Mutations in a minibinder against an Mrr-like N-terminal domain

The target is the restriction system protein Mrr-like N-terminal domain-containing protein from Lactobacillaceae.

Target sequence: MSGFAKMTTYKKEEFLEKEILNYLQKIHQPATRTQIAEYLVKNTDSIPNDSLKYVTSKKTGREYVPFMNRLSFAITSLRKAQLIDHPKRGTTVLTKLGQDINPDNEKYIHKLVMKGWAKL

Starting binder sequence: MKKLYLFIDLENRGSDILERAREIAREVAEKLGSDSFELEQGQPVREEGILFAPFVAVIRMKKEMSPDEIKDILDEKEDEYGNVALNFYEED

A model of the two together, with the target as the first chain:
């Protein structure tokens, strides 16, 4: 049983926030949500290889990718925290704070995320 | 009365995203014992033809509920809808 699948919802989001920052700090260039998702699933042992499969919602009958729900929320949280930005449609880049932050500093990242959401 | 901030992140491929967010917020508020909520839409992002929109619902709770009870309600709603991500923050 994979470590990611065992996590609670917000543990998953905190984990993804960290891994997104690690990836963006590594590549130093813009990425789409799809590029981020594909990289993380391919390169993160705790994330099941089949995490990008579509499933059908029991209530609505529509197909969706559960992993993308978690990823999208994590990306939104990082933007609220001012750690990433969307300078043009379809791209995600690190801000200066996002370039400089230690992704392992989970308490600090959490503080920024909650502060950012509270500003809405 | 204690405020709960419900964070709603929706993927929408062209349907009425505001009405969807309102429906989700209403259902969550009902589970939390509240008869009202305020909903605000944050800055949407369009990526690869898909609209991603964050919303915040401010729910005024009439009863004390533990974070674990709130989490269970949100997890059930995510499972029911399938293409929404939910989280919360409680104001002290």

All structures and outcomes here are computational predictions, and none has been confirmed by experiment.

1. The first mutant combines Q43N and F55M, and predicted affinity falls. The binder's loop residue Q43 makes a backbone hydrogen bond to target R79, while F55, in strand 4, only grazes target W117. The mutant cannot be placed reliably on the target, so the cause is unclear. The starting design remains the incumbent.

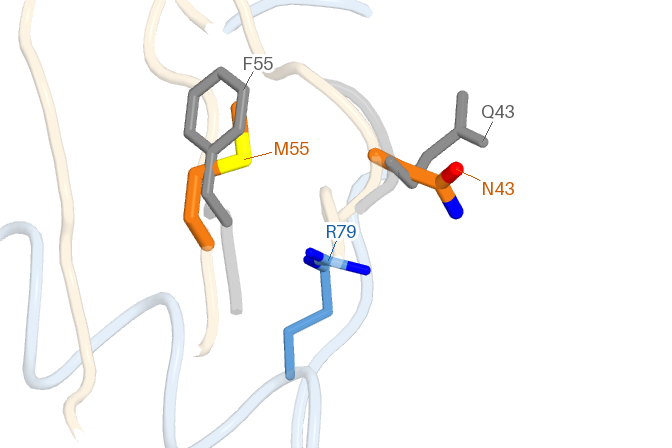
The Q43N and F55M mutant near target R79, with old side chains in gray, new ones in orange and target residues in blue. Throughout, dashed lines are the polar contacts of just the one model drawn; a bond that most other predictions lack is treated as absent in the text.

2. Q43M with F55Y underperforms in silico. Tyrosine preserves the ring at binder position 55 and methionine is close to glutamine in length, yet the binding mode is again uncertain. The sparse original contacts explain little, and neither mutation is kept.

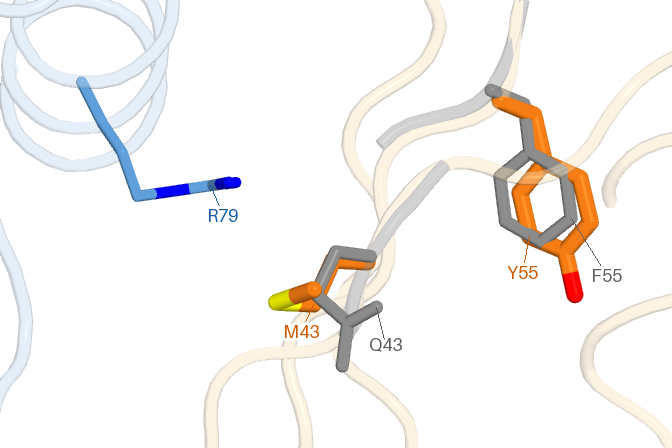
The Q43M and F55Y mutant near target R79.

3. E47V, in strand 3, is predicted to impair binding. The binder's glutamate lies against target R33 and G90 and hydrogen-bonds to the R33 backbone. No dependable pose emerges for valine, but a short side chain that branches next to the backbone may lack the reach to replace those contacts.

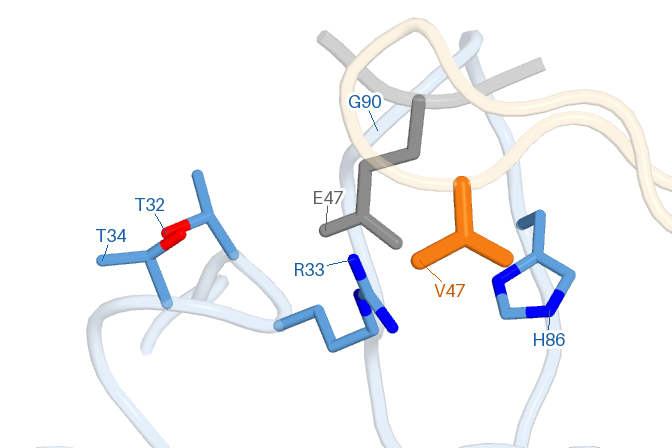
E47V beside target T32, R33, T34, H86 and G90.

4. With F7W, G42A and E47N, predicted binding is far weaker. The binder's F7, in strand 1, rests against target F73, M114 and W117, whereas loop residue G42 just brushes target L120. Tryptophan may crowd the hydrophobic patch and asparagine may fall short of target R33, but the complex is too uncertain to apportion the loss.

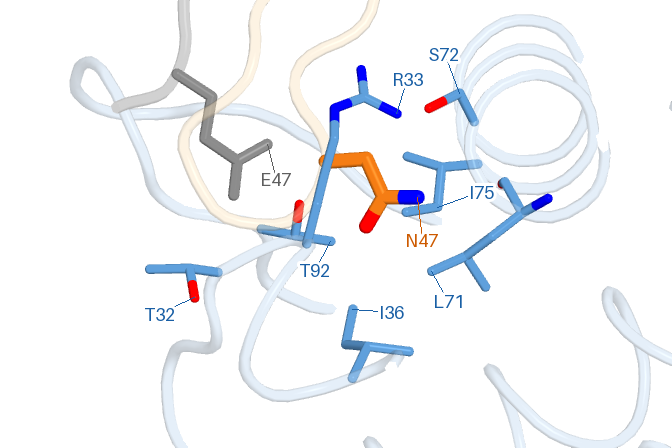
E47N, with the mutant laid onto the earlier design's pose, among target residues including R33, S72 and I75.

5. The K71S and A85I mutant ranks worse. In the incumbent, K71 of helix 2 leans on target Y10, and A85 of strand 5 fits against target N69 and F73. Isoleucine could be too bulky for that space, or serine a poor partner for the ring. With the pose unresolved, both remain conjectures.

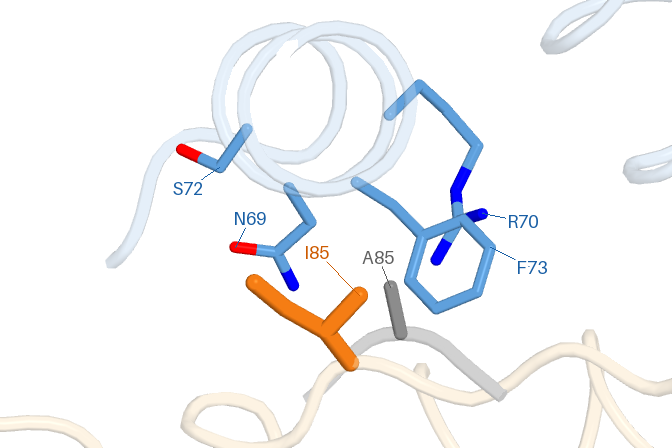
A85I beside target N69, R70, S72 and F73.

6. F7E alone makes predicted affinity fall sharply, leaving no trustworthy pose. It exchanges the ring that meets target F73, M114 and W117 for a carboxylate. The likely cost is twofold: nonpolar contact is lost, and a charge would have to shed water among side chains that cannot compensate it.

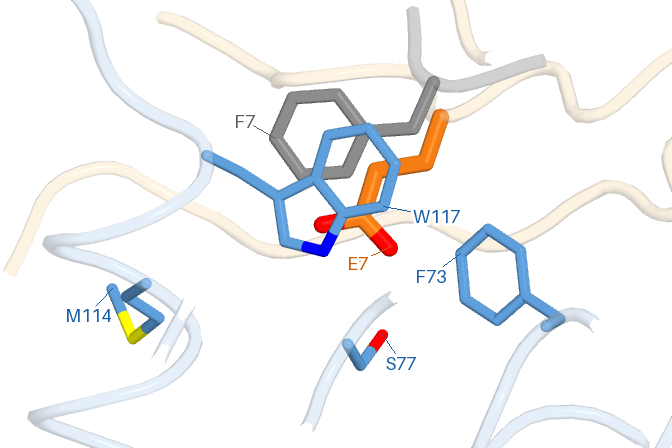
F7E beside target F73, S77, M114 and W117.

7. F52L, in strand 4, gives weaker predicted binding. The binder's phenylalanine lies against target R33 and S72, and a flat ring suits an arginine neighbor. Leucine is hydrophobic but offers no such face, which may matter here, although the mutant's placement is too doubtful to show it.

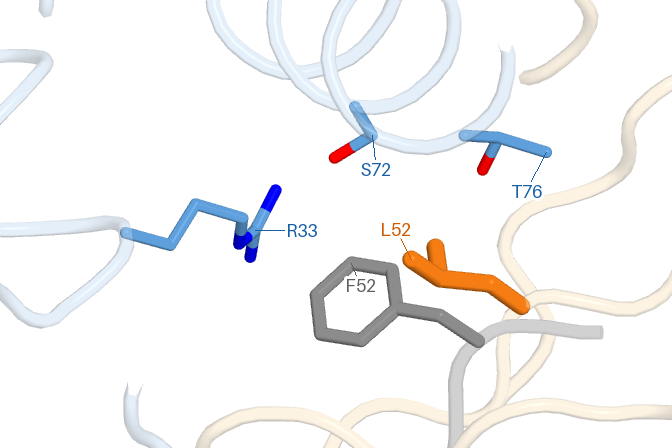
F52L beside target R33, S72 and T76.

8. E47Q with Y81M ranks about level with the incumbent, which stays. The binder's Q47 still touches target R33 but gives up the hydrogen bond and the G90 contact. In helix 2, M81 only skims target S57 and T60, without Y81's backbone hydrogen bond to S57. Binder N83 also leaves target Y64, and binder R13 approaches the like-charged target R62. In this combination, the negative charge at 47 appears dispensable.

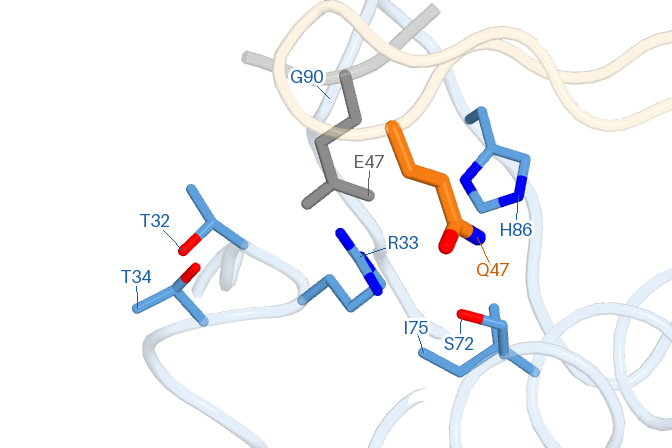
E47Q among target residues including R33, H86 and G90.

9. Together, F7I and R20D are predicted to impair binding. The binder's R20, in helix 1, sits near target R62, so reversing its charge might relieve repulsion. Isoleucine, however, may cover the target's hydrophobic patch less well than F7. No reliable complex is available to separate the two effects.

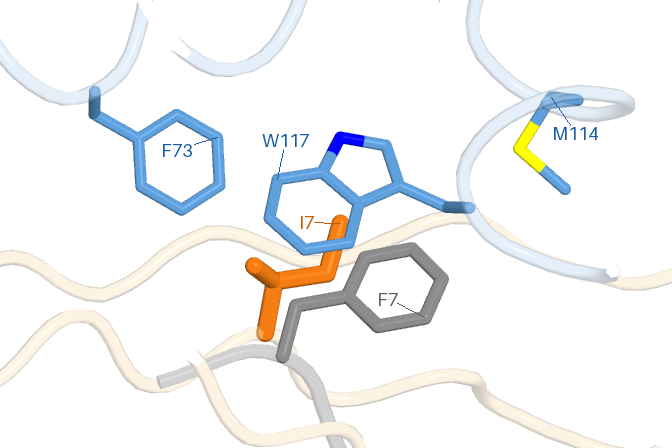
F7I beside target F73, M114 and W117.

10. The mutant carrying F7V and V84K ranks far worse, with no settled binding mode. Valine is probably too small to span target F73, M114 and W117. The binder's V84, in strand 5, lies at the fringe of target N69 and R70, so lysine could also introduce repulsion from that arginine.

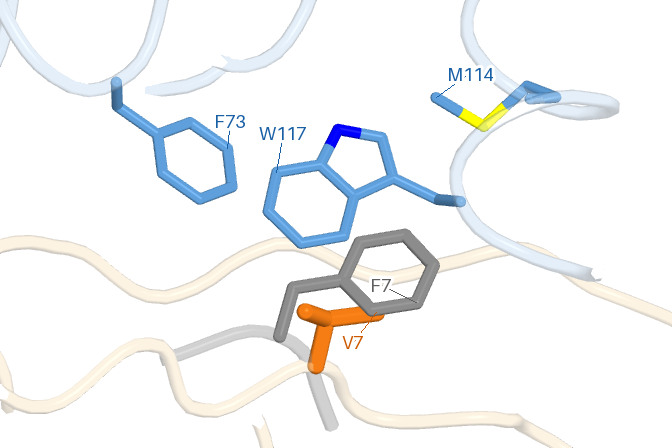
F7V beside target F73, M114 and W117.

11. Predicted affinity falls with F7L and E48D. The binder's loop residue E48 hydrogen-bonds to target T34, and the shorter aspartate may not reach it, though the modelled pose is inconclusive. Every replacement of F7 so far accompanies a loss, suggesting a preference for phenylalanine's size and shape, but only F7E isolates the position.

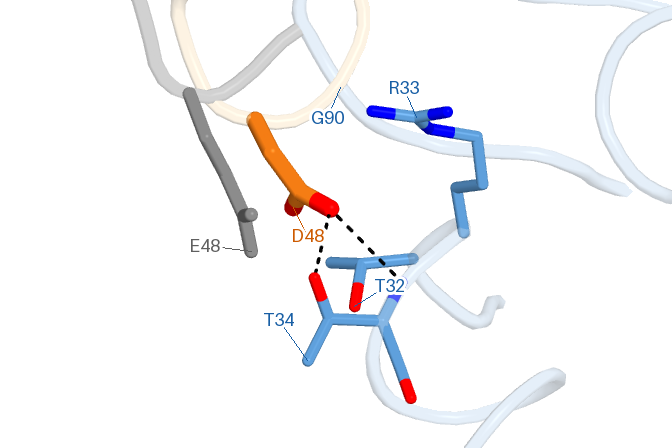
E48D beside target T32, R33, T34 and G90.

12. V45E paired with L86Y underperforms in silico. The binder's V45, in strand 3, contacts target H86, while its L86, in strand 5, lightly touches target T9, E13, R70 and F73. A new charge or a larger ring could disturb either site, and the uncertain complex does not distinguish them.

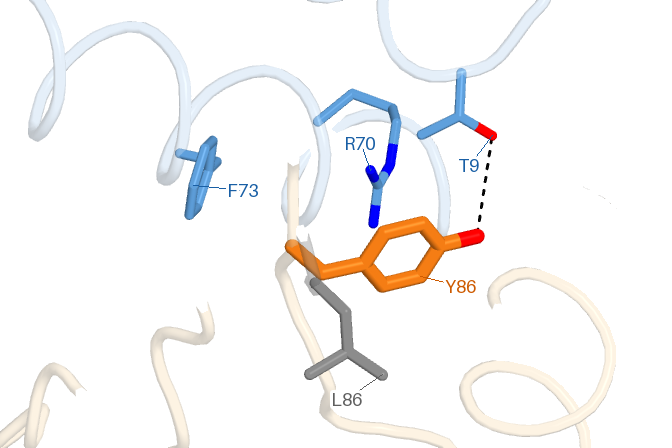
L86Y beside target T9, R70 and F73.

13. V84A ranks worse and yields no convincing pose. The binder's valine makes only glancing contact with target N69 and R70, so the interface offers little explanation. Valine favors strands more than alanine or lysine does, and may help hold strand 5 in shape. The starting design is still the incumbent.

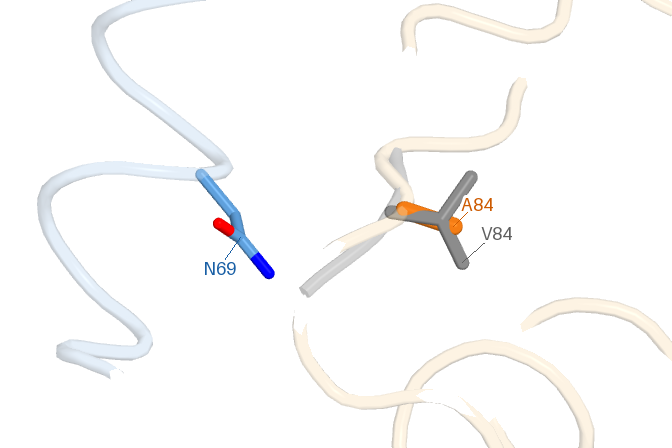
V84A beside target N69.

14. With R13Q and R20Q, predicted affinity rises. The binder's loop residue R13 only brushed target Y54, whereas Q13 lies against target R62 and hydrogen-bonds to it. Q20 makes no lasting target contact, but the like-charge pairing of R20 with R62 is gone. Removing positive charge near this arginine plausibly helps, though neither mutation is tested alone. Elsewhere, binder D9, E47 and E48 gain contact with target T76, H86 and T32, respectively, while binder N83 loses target Y64. This mutant becomes the incumbent.

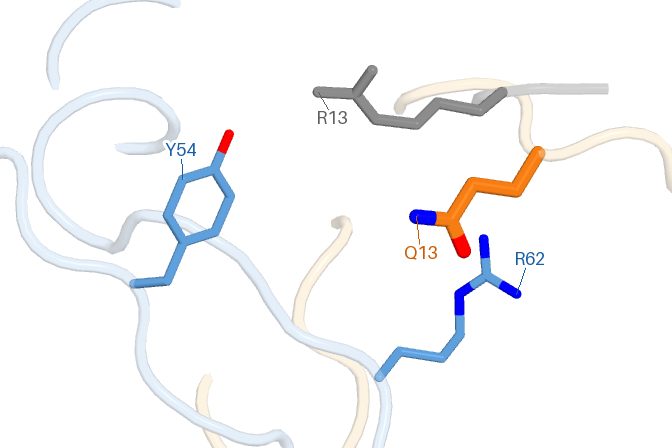
R13Q beside target Y54 and R62.

15. D9L, in strand 1, is predicted to improve binding greatly. Aspartate touched target F73 and T76 and hydrogen-bonded to T76. Leucine gives up that bond, keeps both neighbors and adds target S72. The inference is that one hydrogen bond poorly repays burying a charge beside an aromatic ring, where leucine is at home. Binder E48 takes up contact with target R33 as binder F52 releases it. Binder Y81 gains a backbone hydrogen bond to target T60, and binder E80 loses one to target S57. L9 is carried forward.

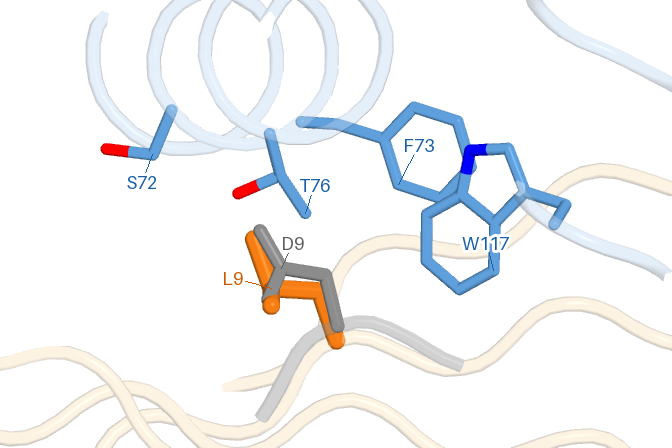
D9L beside target S72, F73, T76 and W117.

16. The triple mutant E47L, K71A and D79A outperforms the incumbent in silico. The binder's E47 had come to rest mainly on target H86, while L47 reaches R33, S72 and I75 as well. Leucine extends farther than valine and is less polar than asparagine or glutamine, which may suit this recess, though the binder's background has also changed.

In helix 2, A71 meets target Y10 where K71 had been touching T8, and binder P67 joins it. A79 retains D79's contact and backbone hydrogen bond with target K58. Binder V45 loses target R79 and H86, and binder Q13 no longer lies against target R62. The credit cannot be divided, and all three mutations enter the incumbent.

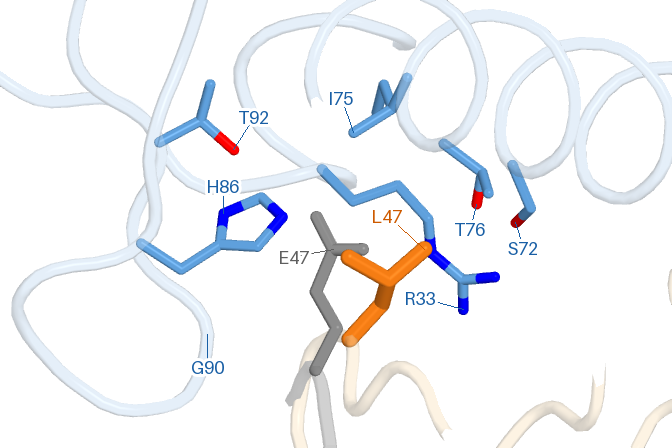
E47L among target residues including R33, S72, I75 and H86.

17. F52L, V56L and E78A leave predicted binding essentially unchanged, and the incumbent stands. The binder's L52 only grazes target S72, and L56, in strand 4, keeps target L120 but loses W117. In helix 2, A78 forfeits the salt bridge with target R70, while binder E80 loses contact with target K59. The contacts do not explain why these losses cost so little. F52L may matter less than in mutant 7 because F52 no longer engages target R33.

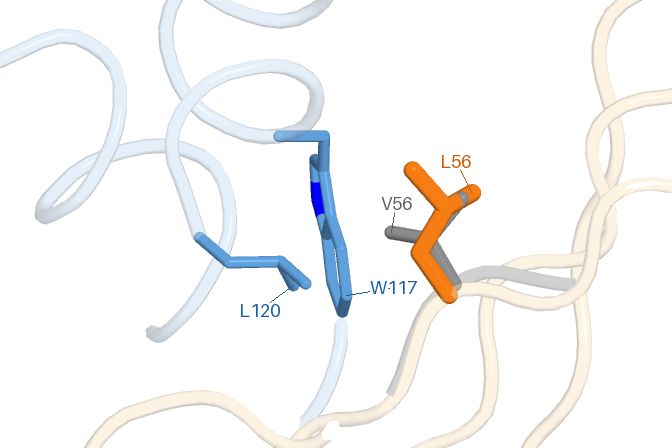
V56L beside target W117 and L120.

The best design is mutant 16, which carries D9L, R13Q, R20Q, E47L, K71A and D79A. It ranks far better than the start and has a confidently predicted interface.

Final binder sequence: MKKLYLFILLENQGSDILEQAREIAREVAEKLGSDSFELEQGQPVRLEGILFAPFVAVIRMKKEMSPDEIADILDEKEAEYGNVALNFYEED

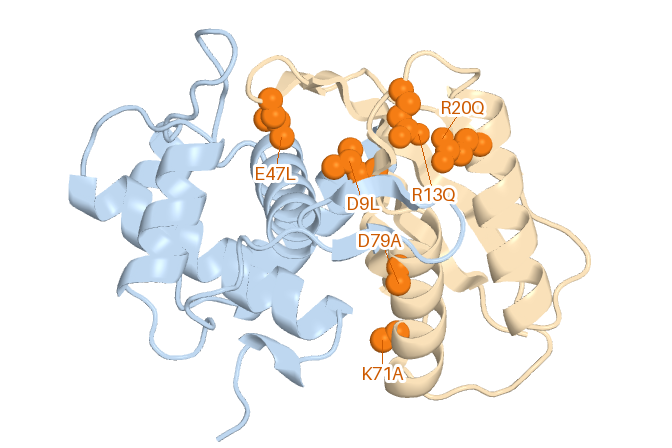
The final complex, with the target in pale blue, the binder in pale orange and side chains that differ from the start as orange spheres.

The predictions favor nonpolar side chains across the target's helical face. Phenylalanine is preferred at binder position 7, against target F73, M114 and W117. Leucine at 9, against target S72, F73 and T76, is the clearest single gain. Leucine at 47, reaching target I75 and H86, and alanine at 71, against target Y10, are supported as part of a combination.

Around this center, the predictions favor neutral polar residues at binder positions 13 and 20, near target R62. The final model also pairs binder E48 with target T32, R33 and T34, and uses the backbone of binder residues 79 to 81 to grip the target's K58 to T60 loop. Its salt bridge from binder E78 to target R70 appears less essential.

The predictions disfavor acidic residues at binder positions 7 and 9, short side chains at 47, replacement of V84 and, more tentatively, positive charge near target R62.